# A nanobody against a helical face of a betaproteobacterial ATPase

A methionine on one of the target's helices lay within reach of all three binding loops of the starting nanobody. The target was an ATPase with chaperone activity from Betaproteobacteria, possibly a single domain of that protein. Every structure and every effect on binding described here came from computation rather than experiment.

Target sequence: MSESQSMPVPGSFLALYEHARHGPRVPMREIIERHEFCEDLAGMMREPARALLHEMGITESDVLERCHRGLLDPGSGLSRAEADWVVRRLAELLA

Starting nanobody: QVQLQESGGGLVQAGGSLRLSCAASGITISTAHLAWYRQTPGKQRERIAIIVLGLGTKYVDSVKGRFTISRDDAKNTMYLQMNSLIPEDTAVYYCNLERYYRGREQEFWGRGTQVTVSS

Modelled complex:
């Protein structure tokens, strides 16, 4: 069990919870868990996204757009804000 | 605690169809890459169909147009629809889930279900 090795939550992810004006305040433990989930999703998509980049006629922006549409599928378990974050993180991982 | 249970295998005549199911517990399938593999005796398992999280489906050439992988998130179950079966499709079929969890790759396998295609 390697739970003590969690990455710090970046400011870009914390910003998703900035000014939460409705409902109960989200505890930091939950924010940490959602960040780990989103980071994992970006990591899982890295190699498949790279494979698409090697195909003729596909650009990084095309690949990221496909990933974004897939992540907005209701079955993904992501909010829109989280899906946006995952795609930006994936772009960083591809660079 | 993660369990994958395949069903739907059996004996079928060439040209026939089967639908395999893989019910998952202890893991949510919408958070994973989902795949079907098959294996004949003496050979390594071959991935024949995959739903890549966020990107869609891919198939090996030998099953394209005949097999369809799908999922039902409400039932936490994935499927393999197999049409136009030929004797070369005879194999044990396994469902597979792969995900990252806290930065670590995890992979889960079902026990397998036999598909036998007779001429």
């Amino acid at each position: 069990m390697s739970e003590s090795q969690s990455m710090p939550v970046p400011g870009s992810f914390l910003a998703l919870y900035e000014h939460a004006r409705h409902g109960p305040r989200v505890p930091m433990r939950e924010i940490i868990e959602r960040h780990e989930f989103c980071e994992d999703l970006a990591g899982m998509m890295r190699e498949p996204a790279r494979a698409l980049l090697h195909e003729m006629g596909i650009t990084e922006s095309d690949v990221l757009e496909r990933c974004h549409r897939g992540l907005l599928d209701p079955g993904s378990g992501l909010s829109r804000a989280e899906a946006d974050w995952v795609v930006r993180r994936l772009a960083e991982l591809l660079a | 605690q993660v369990q994958l249970q395949e069903s739907g295998g059996g004996l079928v005549q060439a040209g026939g169809s089967l639908r395999l199911s893989c019910a998952a517990s202890g893991i949510t399938i919408s958070t994973a890459h989902l795949a079907w593999y098959r294996q004949t005796p003496g050979k390594q398992r071959e991935r024949i169909a995959i739903i890549v999280l966020g990107l869609g489906t891919k198939y090996v050439d030998s099953v394209k147009g005949r097999f369809t992988i799908s999922r039902d998130d409400a039932k936490n179950t994935m499927y393999l629809q197999m049409n136009s079966l030929i004797p070369e499709d005879t194999a044990v079929y396994y469902c597979n889930l792969e995900r990252y969890y806290r930065g670590r790759e995890q992979e889960f396998w079902g026990r397998g279900t036999q598909v036998t295609v007779s001429s």

Residues were numbered sequentially along each chain, not by an antibody scheme. The methionine, target M44, met binder H33 in CDR1, L53 in CDR2, and R99 and Y100 in CDR3. On one side lay the target's acidic E36 and D40, and on the other a largely nonpolar surface including P48, L52 and C67. Each round made one or more replacements in the running best, initially the starting nanobody, and was compared with it.

## Position 99 and the CDR1 and CDR2 contacts

Round 1 tested R99K, and computed binding went down sharply. The CDR3 arginine had rested against target M44, whereas the lysine variant could not be placed reliably on the target. Both residues are positive, so charge alone seemed insufficient here.

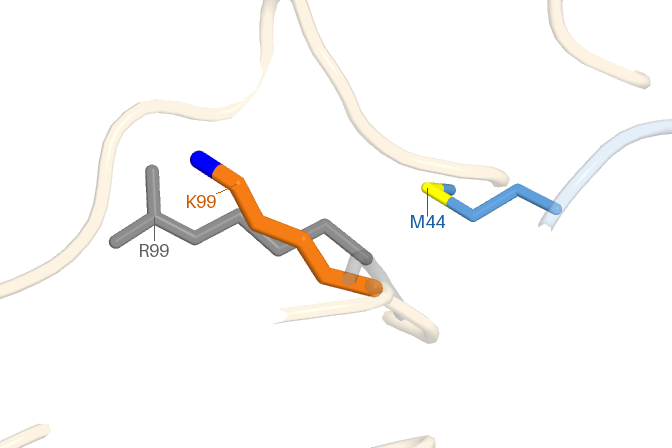
R99K beside target M44, with the old side chain in gray, the new one in orange and the target in blue. In every panel, a dashed line is a polar contact in that particular model; the text follows the consensus of the predictions, so the two can differ.

R99E, in round 2, was strongly disfavored by the calculation. Glutamate shortened the side chain that had covered M44 and reversed its charge near an acidic stretch of the target. No dependable model of the complex emerged.

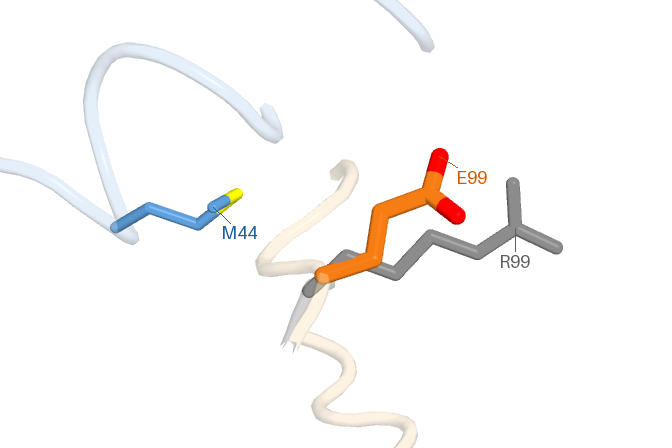
R99E near target M44, with the variant laid onto the earlier design's pose.

With S30N + G54S in round 3, computed binding fell steeply. Binder S30 had hydrogen-bonded to the backbone of target G75, and binder G54 had grazed target M45, R66, C67 and G70. Both positions gained bulk and the binding mode became uncertain, but the effects could not be separated.

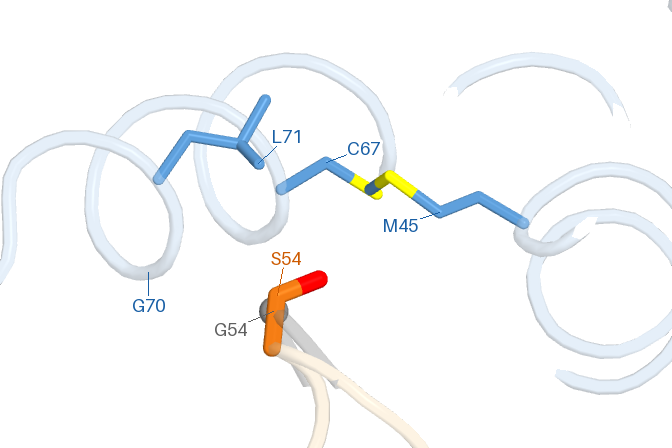
G54S with target M45, C67, G70 and L71.

Round 4 tried R99L, which the calculation heavily disfavored. Leucine is ordinarily a good partner for methionine, yet this variant also lacked a credible pose. Arginine's reach and flat guanidinium group may have mattered more against target M44 than nonpolar character did.

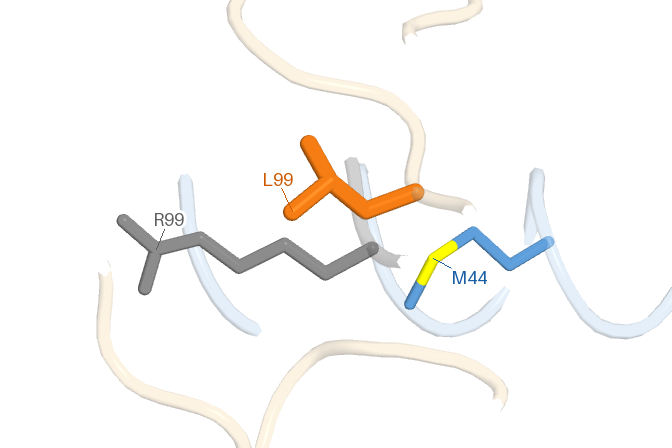
R99L next to target M44.

In round 5, L55P sent computed binding far down. The CDR2 leucine had nestled among target P48, L52, R66 and C67, and with proline the complex was no longer modelled convincingly. Proline probably filled this patch poorly and may also have distorted the loop. The starting nanobody remained the running best.

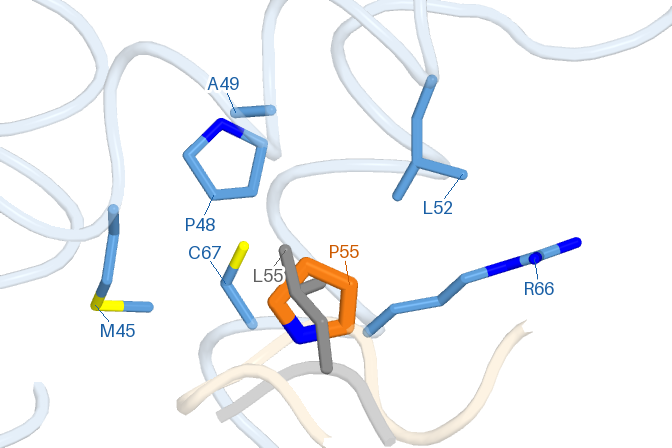
L55P among target M45, P48, A49, L52, R66 and C67.

## The edges near target D40 and G75

Round 6 introduced Y100K, and computed binding went up, making this variant the running best. Lysine lay against target D40, G43 and M44, just as tyrosine had, so the contacts did not explain the gain. Its positive charge plausibly suited the neighborhood of D40, although no salt bridge was seen.

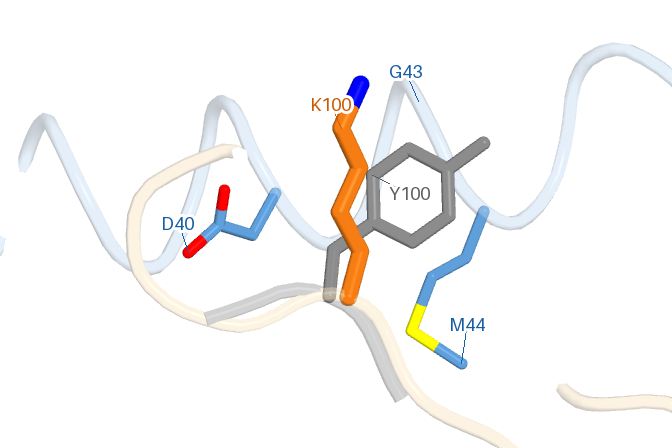
Y100K against target D40, G43 and M44.

S30D followed in round 7 and was strongly disfavored by the calculation. Serine's hydrogen bond to target G75 disappeared, and aspartate only brushed G75 and S76. A carboxylate cannot ordinarily donate a hydrogen bond, and its charge may have been unwelcome near the target's D73.

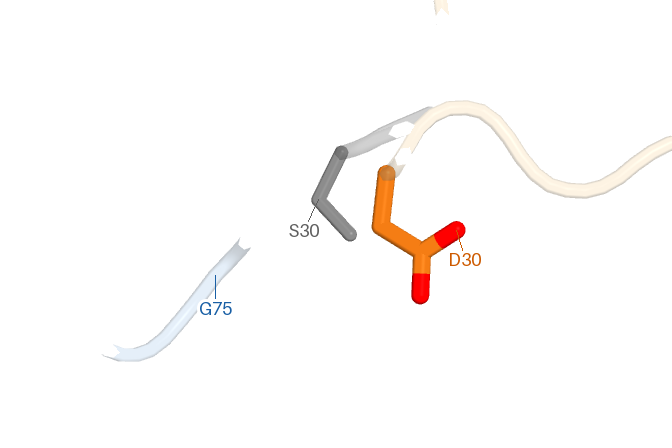
S30D beside target G75.

Round 8 combined K100Y + R104K, and computed binding declined. The restored tyrosine touched the same target residues as lysine, while binder position 104 made no lasting contact in either form. The decline agreed with round 6, though a contribution from R104K could not be excluded. K100 was retained.

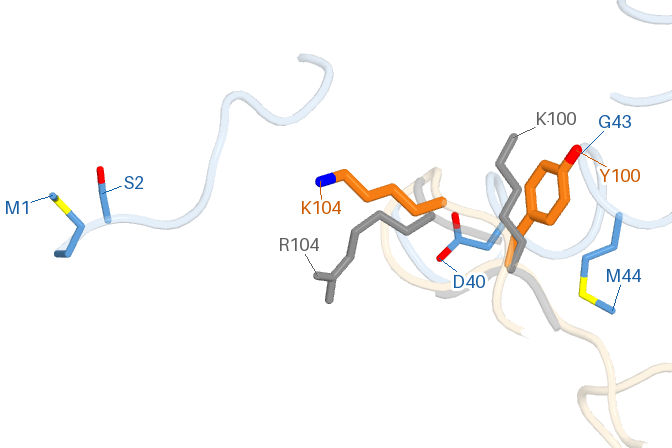
K100Y + R104K, shown with target M1, S2, D40, G43 and M44.

## Around target M44 and M45

The calculation was next applied to G54A, in round 9, and favored it. Where glycine had only skimmed the surface, alanine packed against target M45, G70 and L71. The added methyl group appeared to fill a small nonpolar hollow, one that might suit the hydroxyl of round 3's serine less well. A54 joined K100 in the running best.

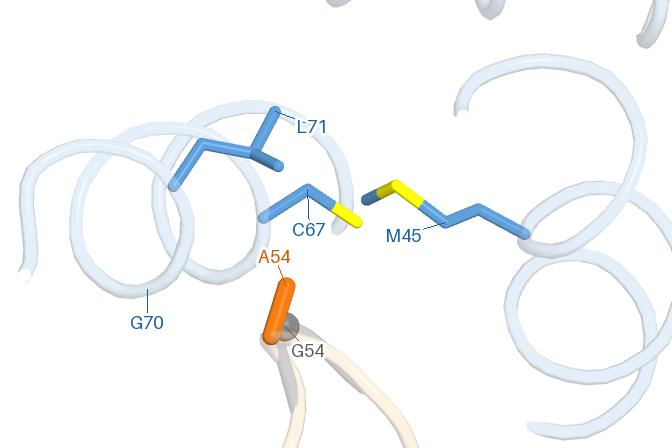
G54A with target M45, C67, G70 and L71.

A32K, in round 10, brought a large drop in computed binding. The CDR1 alanine had been in marginal contact with target M44, and the lysine variant found no trustworthy pose. A long, charged side chain may have crowded the loops around the methionine.

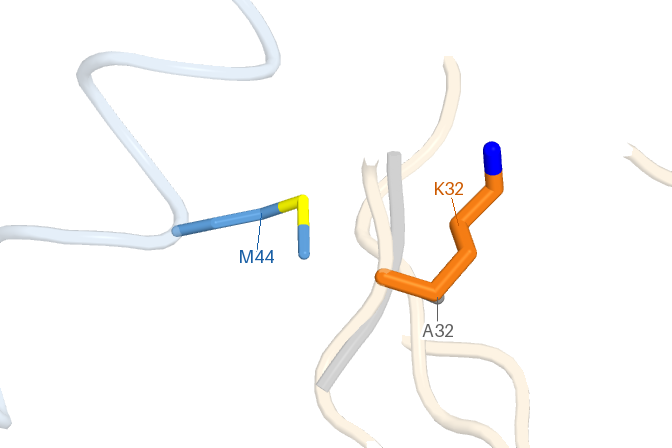
A32K near target M44, with the variant superimposed on the earlier design's pose.

For E98Y in round 11, computed binding went down. Both glutamate and tyrosine at this CDR3 position made only glancing contact with target M44. The contacts offered no explanation, and E98 was kept.

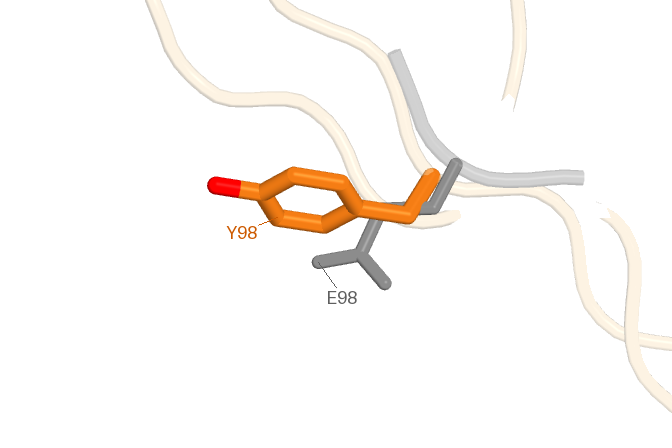
E98Y, with no target residue close enough to be drawn.

## CDR1 and its surroundings

Round 12 paired I29V + S30G, which the calculation favored, and both entered the running best. Binder position 29 stayed clear of the target, and glycine at position 30 gave up the hydrogen bond to target G75, now only brushing G75 and S76. Contacts appeared in the framework instead: binder R71 formed a salt bridge with target D73, and the binder's own D73 settled against target G75. Removing the serine side chain may have let the framework approach, but neither replacement was tested alone.

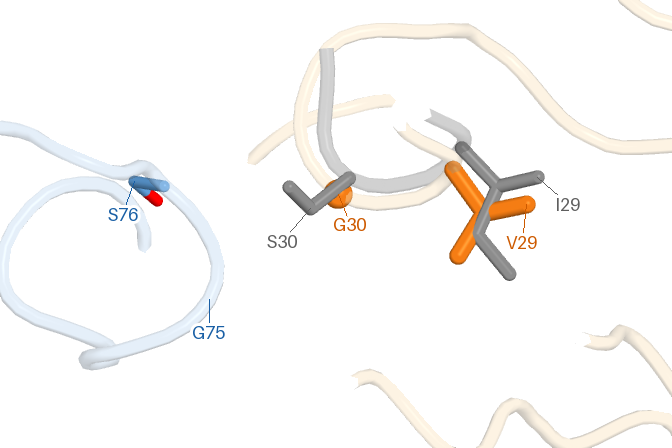
I29V + S30G near target G75 and S76.

After H33N + K100Y in round 13, computed binding was much lower. Histidine had both packed on target M44 and hydrogen-bonded to its backbone, whereas asparagine hardly reached it. Tyrosine kept the usual contacts of position 100, but packing was lost elsewhere: binder L55 on target R66, binder R99 on M44, and binder R102 on E36. The fall exceeded that of round 8, which also included K100Y, suggesting a role for H33 without isolating it.

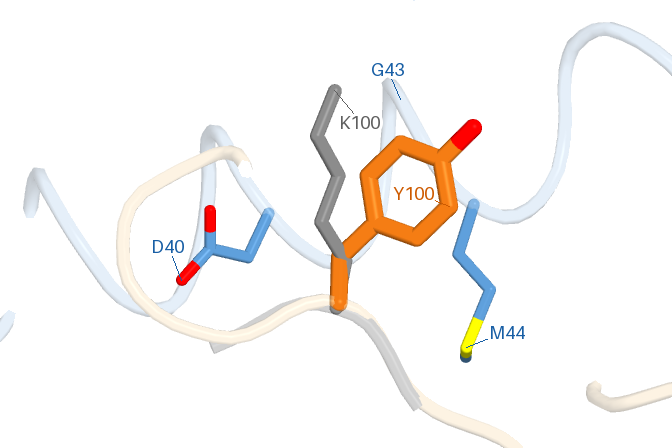
K100Y against target D40, G43 and M44.

G30H was examined in round 14 and was disfavored by the calculation. Histidine restored a hydrogen bond to the backbone of target G75 and packed on G75 and S76, but the framework contacts of binder R71 and D73 vanished. Those contacts seemed to be worth more than the local gain, even though they had brought the D73 residues of the two chains, both negative, close together.

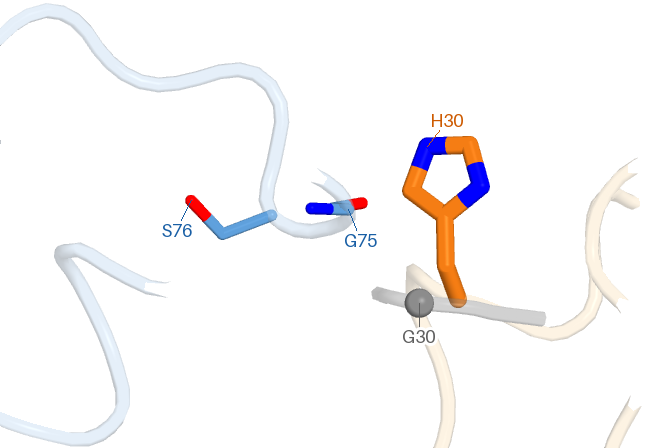
G30H beside target G75 and S76.

## The CDR2 leucines and position 30

Round 15 made L55Y + R99F, and computed binding dropped steeply. Aromatic rings replaced the leucine on the target's P48 patch and the arginine on M44, leaving no reliable pose. Both positions had already proved sensitive on their own, so either replacement could have been responsible.

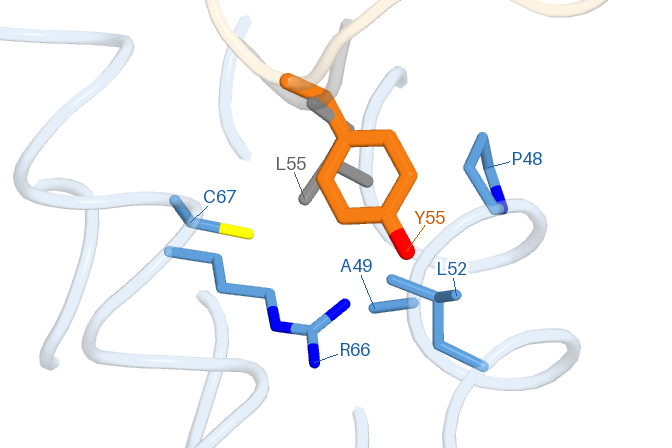
L55Y with target P48, A49, L52, R66 and C67, the variant laid onto the earlier design's pose.

L53E + Y101L, in round 16, was heavily disfavored by the calculation. Binder L53 had lain against target M44, while Y101 had only grazed target D40. The variant's placement was uncertain. A carboxylate in nonpolar surroundings seemed the likelier cause, although the pair was not separated.

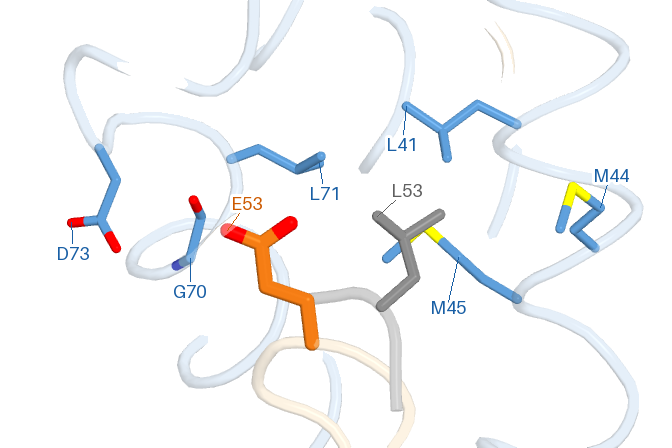
L53E among target L41, M44, M45, G70, L71 and D73.

In round 17, G30D drove computed binding far down. Aspartate made only faint contact with target G75, and the framework contacts, including the salt bridge from binder R71 to target D73, were lost. As in round 7, an acidic side chain appeared ill suited to this edge.

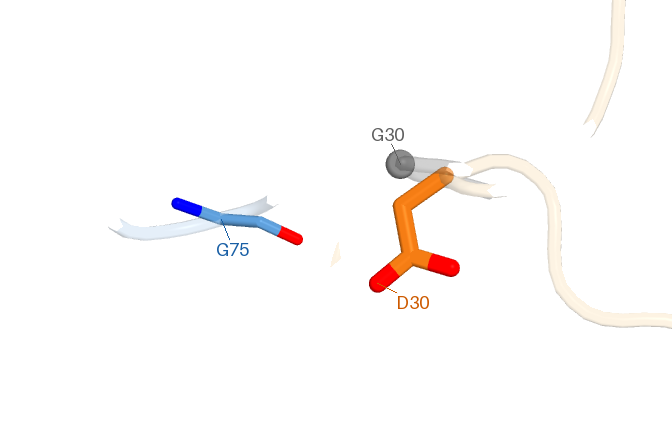
G30D next to target G75.

## What the target wanted from a binder

The best design overall was that of round 12, carrying I29V + S30G + G54A + Y100K. Its computed binding was far above that of the starting nanobody, and its interface was predicted with confidence.

Final nanobody: QVQLQESGGGLVQAGGSLRLSCAASGITVGTAHLAWYRQTPGKQRERIAIIVLALGTKYVDSVKGRFTISRDDAKNTMYLQMNSLIPEDTAVYYCNLERKYRGREQEFWGRGTQVTVSS

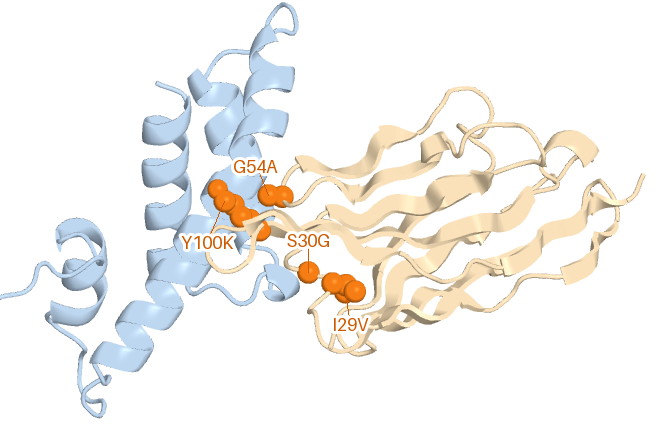
The whole final complex, with the target in pale blue, the binder in pale orange and the side chains that differ from the start as orange spheres.

The predictions favored surrounding target M44 with binder H33, L53 and R99. The evidence was strongest for arginine at position 99, where lysine, glutamate and leucine each caused a large predicted loss; H33 and L53 were changed only in pairs. On the nonpolar side, the calculation preferred leucine at binder position 55 and alanine's small methyl group at 54.

Along the acidic edge, the predictions favored lysine over tyrosine at binder position 100. Binder R102 formed a salt bridge with target E36, and the backbones of R102 and G103 hydrogen-bonded to target D40. These residues were never varied, nor were binder T31 and V52, which packed on target F37 and P48.

Near target G75, the favored arrangement was glycine at binder position 30, accompanied by V29, with framework R71 reaching target D73. The predictions argued against aspartate or histidine at position 30, lysine at 32, proline at 55, tyrosine at 98, and every tested departure from R99.